# Side-chain changes in a nanobody against a protein-disulfide isomerase

The target is protein-disulfide isomerase from Psychromonas, possibly a single domain of it: MQGELYFIYDLYCPWSYASTALIKRIQKKYTQLEIHLCHCDHYDGTSSAGYDQVQRVKAETNMRFSAEYLRFVDSPKKSTVLMNFMTWVQEKQPKKALEILSALQDMHFVDGMILGSKRDFNFIIEDFKLSPPNKVFQDKLTNESEYALSELQELQEFMGTNAFPALLLCVDDNAVLLDHARYLNDENAMITYIETLLESK

The starting nanobody, numbered sequentially along its chain, is: QVQLQESGGGLVQAGGSLRLSCVASGRTSRNYLDVWFRQAPGKERKFVAAILLNLINYAESVKGRFTISRDNAKNTVHLQMNSLKPEDTAVYYCHSLDLKKRKGYWGKGTQVTVSS

Computed backbone of the complex, before any changes:
């Protein structure tokens, strides 16, 4: 299958973390499927996903959450730096973007890192040989991030939902907003669901 | 670079019809969200209709009267406006969002005036 999958997510979101894992398994099956990452900048410093949501993800999926992360699970999160960083990554390193996202999610949910300042990214920058400009680490959206967020909001209004994580699949002349939450722990069922939706007559 | 050119605006009596066109150049894929917006004098720009591949959405105020369509061979988006009302008077703008690049493009607009 050749097409595009638009993944709307926030890196601090445990449901997005589970969805990333599913997407990586789907891409292994559909190696020609292009994955486009759309960070939605959901957390503004006043809230978090919280302990109850993490427990629901643990109950419904195989995702790991460390004691180190759980210590701070209820601390308010602000997605600004992650929005800036991932917007830059998607623009400059699109072929590495899914792998970088997955690695950052592991650093957050398994290693317990906040990912709120430049030093938190040193390992990723070195490991993936990245050269992000200093502006991505500021506590203010870059112009590129503001623009990307505005365009994402237009797409969400068109789709009739701002819920996240969300998956928009575009193959040939068809666009489908996937109901992927039912399949987070069952990649084979998800593949069957996609194939049924896209079966050409 | 993507460029958008609107046409088909003009003056029409209430109850009449107009067909707007937006011709795009420099596009290389079908993954554009194409939108018509309109802006009446002294008012904010408002959504009218949008199309992405097979998906279509309309503002409630135009449902049943306006039809959006896309001719992929000509890279053209159309807005068929029927049963026009004086409150449809506005500058109509074509907007095209490249989903891959997360980049939007605007046309310069075309005036639609509906007289009573």
């Amino acid at each position: 299958m050749q097409g595009e999958l638009y993944f709307i997510y926030d890196l601090y979101c445990p449901w997005s973390y589970a969805s990333t894992a599913l997407i990586k398994r789907i891409q292994k099956k559909y190696t020609q499927l292009e994955i486009h990452l759309c960070h939605c900048d959901h957390y503004d410093g006043t809230s978090s996903a919280g302990y109850d949501q993490v427990q629901r993800v643990k109950a419904e999926t195989n995702m790991r959450f460390s004691a180190e992360y759980l210590r701070f699970v209820d601390s308010p999160k602000k997605s600004t730096v992650l929005m800036n960083f991932m917007t830059w990554v998607q623009e400059k390193q699109p072929k590495k973007a899914l792998e970088i996202l997955s690695a950052l999610q592991d650093m957050h949910f398994v290693d317990g890192m906040i990912l709120g300042s430049k030093r938190d990214f040193n390992f990723i920058i070195e490991d993936f040989k990245l050269s992000p400009p200093n502006k991505v680490f500021q506590d203010k959206l870059t112009n590129e991030s503001e623009y990307a967020l505005s365009e994402l909001q237009e797409l969400q209004e068109f789709m009739g939902t701002n819920a996240f994580p969300a998956l928009l699949l575009c193959v040939d002349d068809n666009a489908v907003l996937l109901d992927h939450a039912r399949y987070l722990n069952d990649e084979n069922a998800m593949i069957t669901y996609i194939e049924t939706l896209l079966e050409s007559k | 670079q993507v460029q958008l050119q609107e046409s088909g605006g003009g003056l029409v009596q209430a109850g009449g019809s107009l067909r707007l066109s937006c011709v795009a150049s420099g596009r290389t894929s079908r993954n554009y969200l194409d939108v018509w917006f309109r802006q009446a004098p002294g008012k904010e720009r408002k959504f009218v209709a949008a199309i992405l591949l097979n998906l279509i959405n309309y503002a409630e105020s135009v449902k049943g009267r306006f039809t959006i369509s896309r001719d992929n061979a000509k890279n053209t988006v159309h807005l068929q406006m029927n049963s026009l009302k004086p409150e449809d008077t506005a500058v109509y703008y074509c907007h095209s969002l490249d989903l891959k690049k997360r980049k939007g493009y605007w046309g310069k607009g075309t005036q639609v005036t509906v007289s009573s």

All structures and outcomes below are predictions from a structural model, plausible but never measured.

Variant 1. N54H replaced the binder's Asn54, in CDR2, which lay against target Asn174 and hydrogen-bonded to the backbones of Asp173 and Ala175. The variant was predicted to bind more weakly than the starting design, which remained the incumbent, or best design so far. Histidine kept the bond to Ala175 but lost the backbone pairing with Asp173, perhaps because its ring displaced the loop.

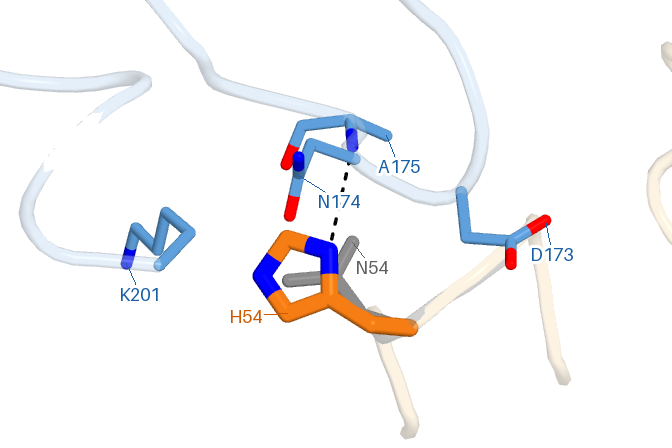
N54H beside target Asp173, Asn174, Ala175 and Lys201, with the old side chain gray, the new one orange and target residues blue. Only one of the repeated predictions is pictured each time, with dashes for its possible hydrogen bonds; the text follows the consensus of the predictions, so the two can differ.

Variant 2. L99F changed a CDR3 leucine that rested on target Tyr6 and Leu155. A large loss was predicted. Phenylalanine reached the same partners, but the binder's Asn31 lost its hydrogen bond to target Tyr6, and its Lys103 left Tyr147. The ring was probably too bulky to fit without disturbing its neighbors.

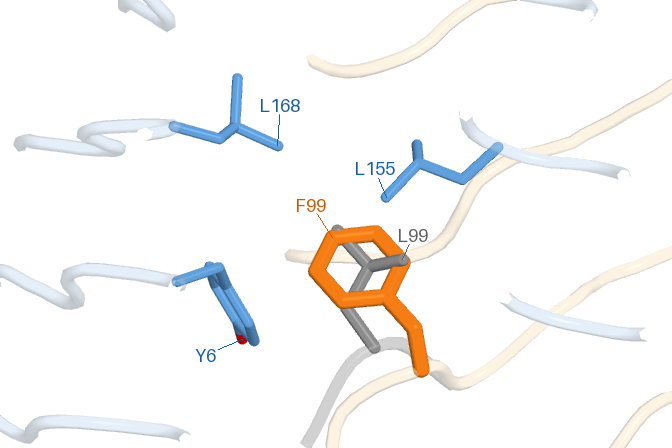
L99F with target Tyr6, Leu155 and Leu168.

Variant 3. R30T/L99F combined that phenylalanine with a change at CDR1 Arg30, which formed a salt bridge with target Asp173. The pair was predicted to be damaging, though less so than L99F alone. Thr30 found no lasting partner, while Phe99 additionally touched target Glu151, and the Asn31 bond to Tyr6 was again missing. The milder loss suggests that this salt bridge was dispensable, at least alongside Phe99.

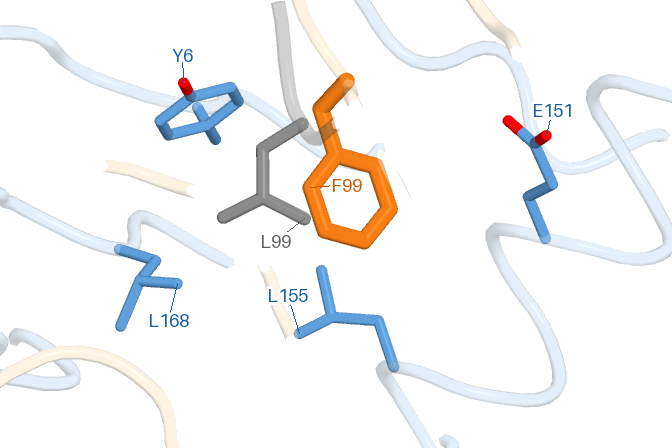
L99F in the double variant, with target Tyr6, Glu151, Leu155 and Leu168.

Variant 4. L33V shortened a CDR1 leucine that lay across Glu154, Leu155 and Phe158 of a target helix. Weaker binding was predicted. Valine reached only Phe158, which suggests that length mattered here as well as nonpolar character.

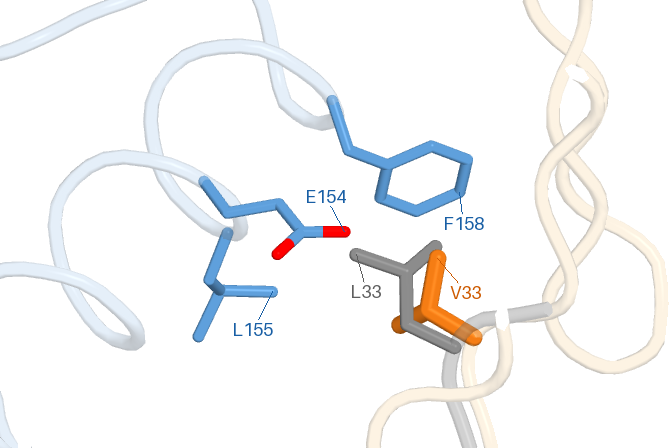
L33V with target Glu154, Leu155 and Phe158.

Variant 5. I56P/L97I altered CDR2 Ile56, which grazed target Phe158, and CDR3 Leu97, which leaned on Glu151. The pair was predicted to be tolerated, with no clear advantage, so the incumbent stayed. Pro56 remained at the margin, while Ile97 touched both Glu151 and Glu154. Isoleucine, with leucine's size and nonpolar character, could plausibly fill the same role.

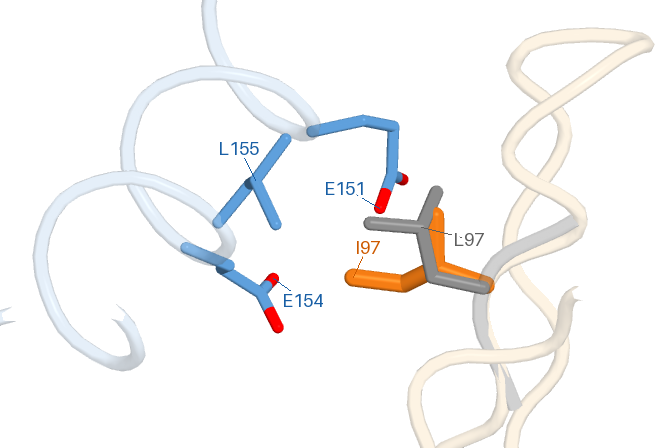
L97I with target Glu151, Glu154 and Leu155.

Variant 6. L33S/L97I changed the leucine spanning target Glu154, Leu155 and Phe158 together with the one on Glu151. This variant was predicted to bind far more weakly. Ile97 made the same contacts as in variant 5, but Ser33 hardly reached even Phe158. Neither change was tested alone, although the result with valine points to lost nonpolar packing at position 33 as the likelier cause.

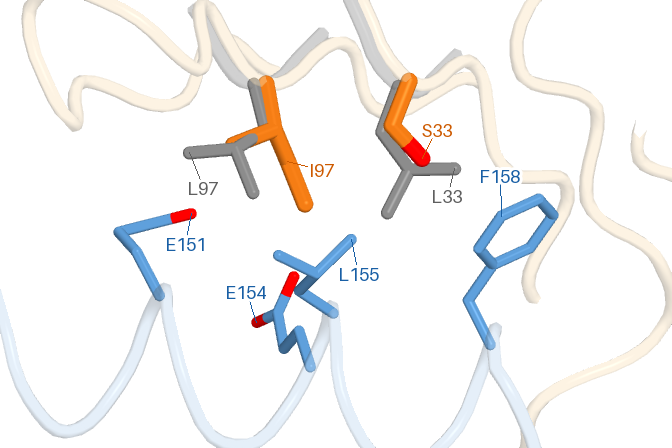
L33S/L97I with target Glu151, Glu154, Leu155 and Phe158.

Variant 7. N57K replaced a CDR2 asparagine that touched target Phe158 and hydrogen-bonded to its backbone. The variant was predicted to bind more tightly and became the incumbent. Lysine still lay against Phe158 but bonded to the backbone of Glu157 instead. Its long carbon chain may have suited the aromatic ring, and its positive charge the acidic helix.

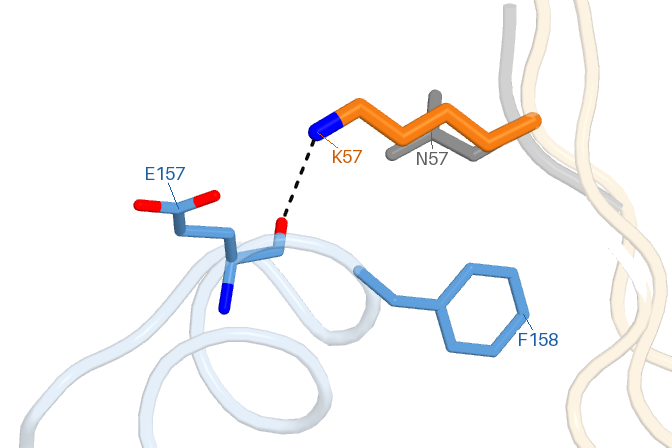
N57K with target Glu157 and Phe158.

Variant 8. N54L, made on the Lys57 design, removed the asparagine that engaged target Asp173, Asn174 and Ala175. The prediction was a loss. Leucine kept the backbone pairing with Asp173 and rested on that residue, but gave up Asn174 and the bond to Ala175. Although similar to asparagine in size, it has no polar group with which to bond to the target's backbone.

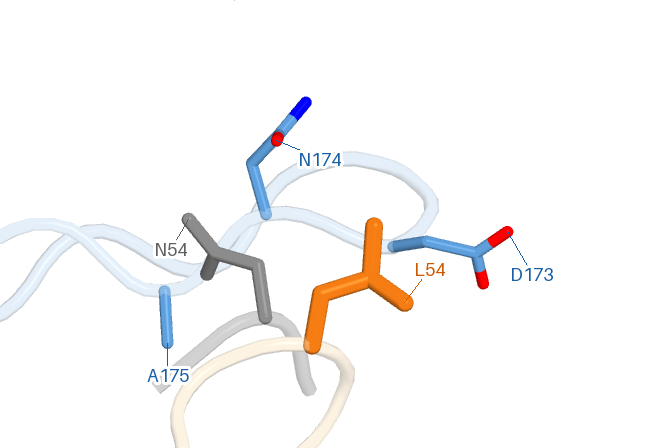
N54L with target Asp173, Asn174 and Ala175.

Variant 9. N31P/G104A changed CDR1 Asn31, which hydrogen-bonded to target Glu4 and Tyr6 and touched Cys170, and CDR3 Gly104, which only brushed Glu151. Together they were predicted to be advantageous, and both were carried forward. Pro31 sat against Tyr6 and Cys170 without the old hydrogen bonds, Ala104 stayed peripheral, and the binder's Lys100 gained a salt bridge with target Glu4. Both changes restrict the backbone and may have steadied the loops, but their contributions could not be separated.

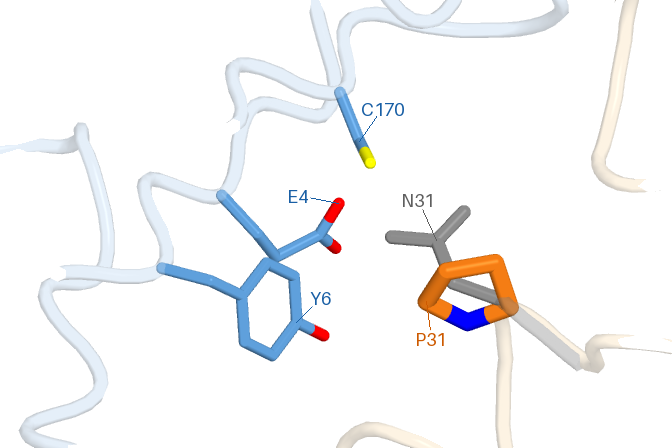
N31P with target Glu4, Tyr6 and Cys170.

Variant 10. R102L replaced a CDR3 arginine that touched target Ala148 and hydrogen-bonded to its backbone. A gain was predicted, and this variant became the incumbent. Leucine settled against Glu151, and the binder's Lys103 came to rest on target Tyr147, although Lys57 lost its bond to Glu157. A compact nonpolar side chain may have seated CDR3 against the helix better than the flexible arginine did.

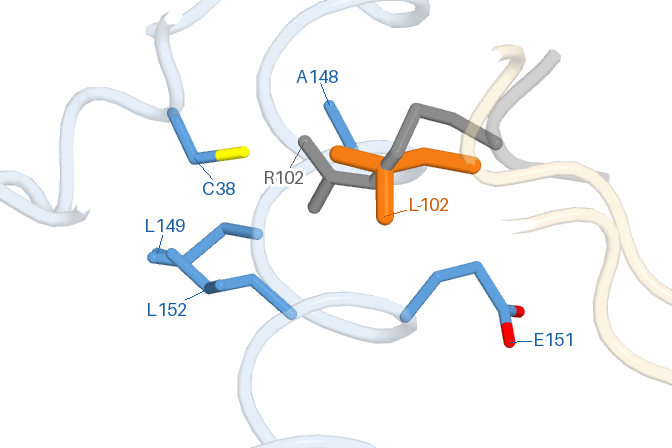
R102L with target Cys38, Ala148, Leu149, Glu151 and Leu152.

Variant 11. L52P changed the CDR2 leucine that contacted both Phe158 and Ala175 of the target. It was predicted to be severely damaging. The model could not place this variant reliably, so its contacts are unknown. Proline may have both removed nonpolar packing and distorted the loop carrying the binder's Leu53 and Asn54.

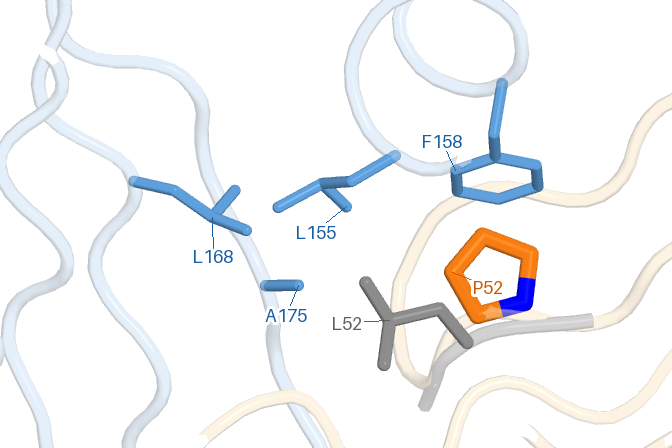
L52P laid onto the incumbent's pose, with target Leu155, Phe158, Leu168 and Ala175.

Variant 12. L97S put a small polar residue in place of the CDR3 leucine on target Glu151. The variant was predicted to bind more weakly. Serine hydrogen-bonded to Glu151, but the binder's His95 lost both its hydrogen bond and its packing with target Glu154. Leucine's bulk may have helped to hold that neighbor in place.

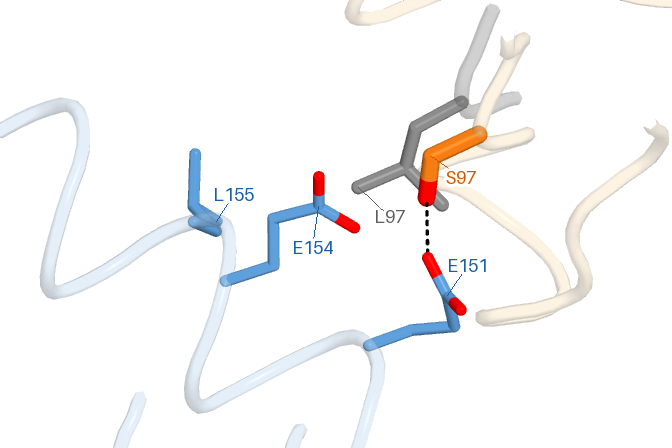
L97S with target Glu151, Glu154 and Leu155.

Variant 13. L53A trimmed a CDR2 leucine that lay along target Cys170, Asp173, Asn174 and Ala175. A predicted loss followed. Alanine kept Asp173 and Asn174 but fell short of the nonpolar Cys170 and Ala175, and the binder's Arg30 lost a salt bridge it had been making with target Glu4. A methyl group was probably too small to cover this patch.

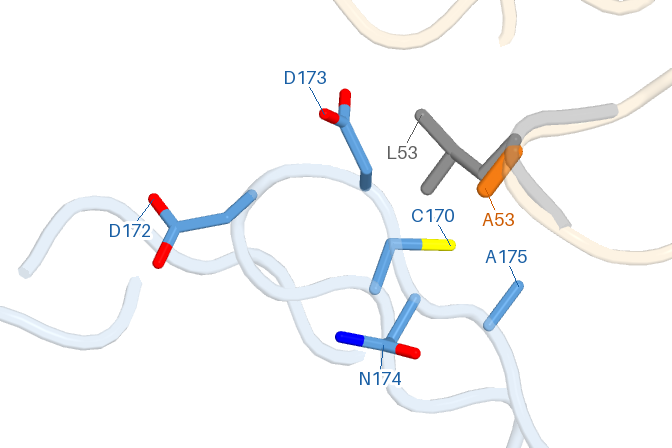
L53A with target Cys170, Asp172, Asp173, Asn174 and Ala175.

Variant 14. N54Y placed an aromatic ring where the binder's asparagine touched target Asn174 and bonded to the backbones of Asp173 and Ala175. Much weaker binding was predicted. Tyrosine kept the backbone pairing and added a hydrogen bond to Asp173, but lost Asn174 and Ala175. Neither histidine, leucine nor tyrosine preserved both original bonds, which suggests that this site needs asparagine's combination of small size and polarity.

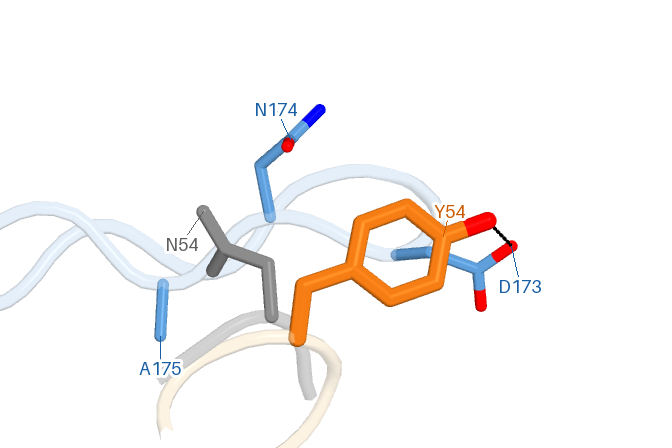
N54Y with target Asp173, Asn174 and Ala175.

Variant 15. L102D exchanged the CDR3 leucine resting on target Glu151 for an acidic residue. The change was predicted to be damaging. Aspartate left Glu151 and hydrogen-bonded to target His36, while the binder's Lys100 and Lys103 lost their packing on His36 and Tyr147, respectively. Repulsion from Glu151 may have shifted the loop.

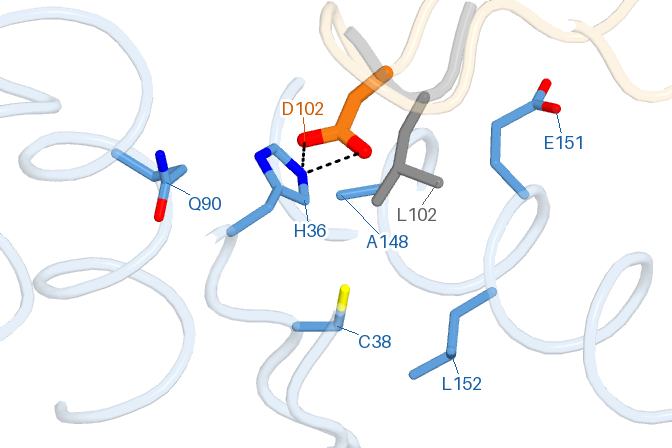
L102D with target His36, Cys38, Gln90, Ala148, Glu151 and Leu152.

Variant 16. L97R introduced a positive charge where the binder's leucine leaned on target Glu151. The predicted loss was large. Arginine formed salt bridges with Glu151 and Glu154, but the binder's His95, Leu102 and Lys103 lost their packing on Glu154, Glu151 and Tyr147, respectively. Charged groups must shed water to pair, and these bridges apparently repaid neither that cost nor the disturbed packing.

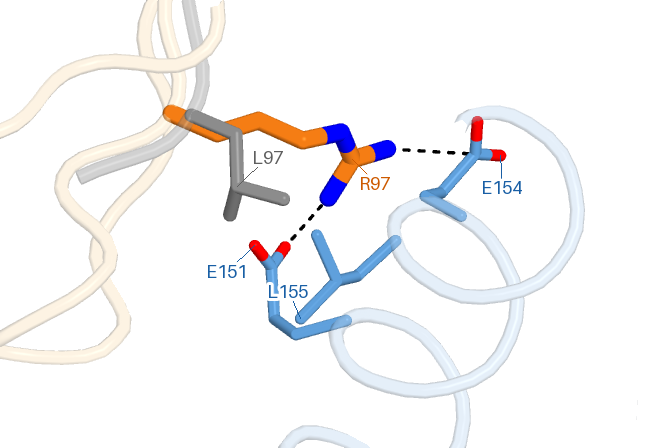
L97R with target Glu151, Glu154 and Leu155.

Variant 17. L97K replaced the same leucine on target Glu151 with a slimmer basic residue. It was predicted to bind far more weakly than the incumbent. Lysine also bridged to Glu151 and Glu154, and the binder's His95 again lost its packing on Glu154, as it had with serine and arginine. Despite its acidic surroundings, position 97 appeared to suit a medium-sized nonpolar side chain.

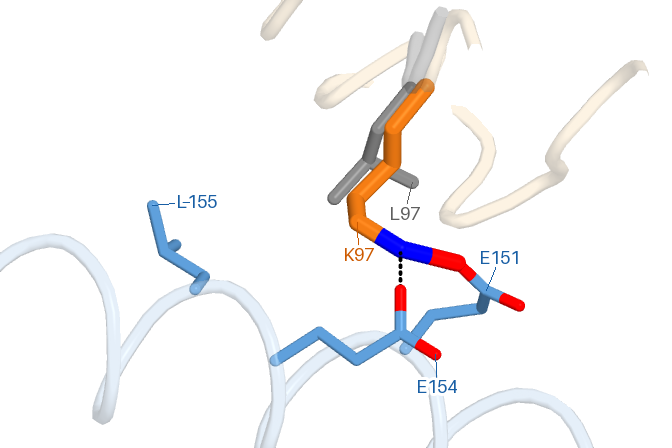
L97K with target Glu151, Glu154 and Leu155.

The best design overall was variant 10, which carried N31P/N57K/R102L/G104A. It was predicted to bind far more tightly than the starting nanobody, and its interface was modelled with confidence.

Its sequence is: QVQLQESGGGLVQAGGSLRLSCVASGRTSRPYLDVWFRQAPGKERKFVAAILLNLIKYAESVKGRFTISRDNAKNTVHLQMNSLKPEDTAVYYCHSLDLKKLKAYWGKGTQVTVSS

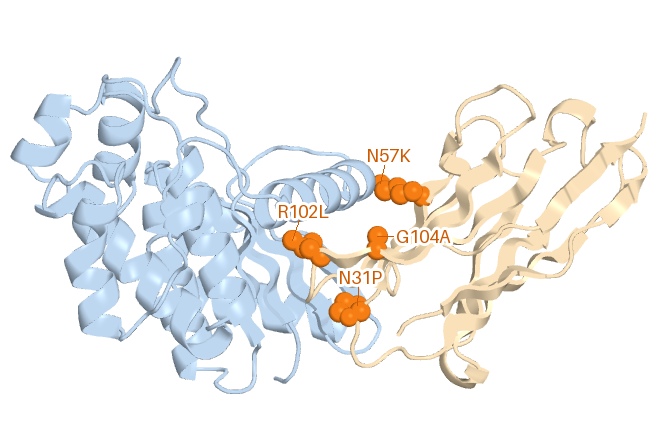
The final complex, with the target pale blue, the binder pale orange and the side chains that differ from the start as orange spheres.

Against this target, the predictions favor well-fitted nonpolar packing. Target Phe158 is a hub, surrounded by the binder's Leu33, Ala50, Leu52, Leu55 and Lys57, with lysine preferred to asparagine at the last of these. On the same helix, Glu151 is best met by leucines at binder positions 97 and 102, with isoleucine apparently acceptable at 97. Binder Leu99 fits against target Tyr6 and Leu155, and Leu53 covers Cys170 and Ala175. Pro31, on Tyr6 and Cys170, is favored together with Ala104.

The clearest polar preference is for binder Asn54, bonded to the target backbone at Asp173 and Ala175. The final model also pairs binder His95 with target Glu154, Lys100 with Glu4 and Glu34, and Arg30 with Glu4, though none was changed on its own. The predictions argue against shrinking the leucines at 33 and 53, proline at 52, aromatic rings at 54 and 99, leucine at 54, serine or a positive charge at 97, and a negative charge at 102. They favor keeping the existing fit over adding a hydrogen bond or salt bridge that disturbs it.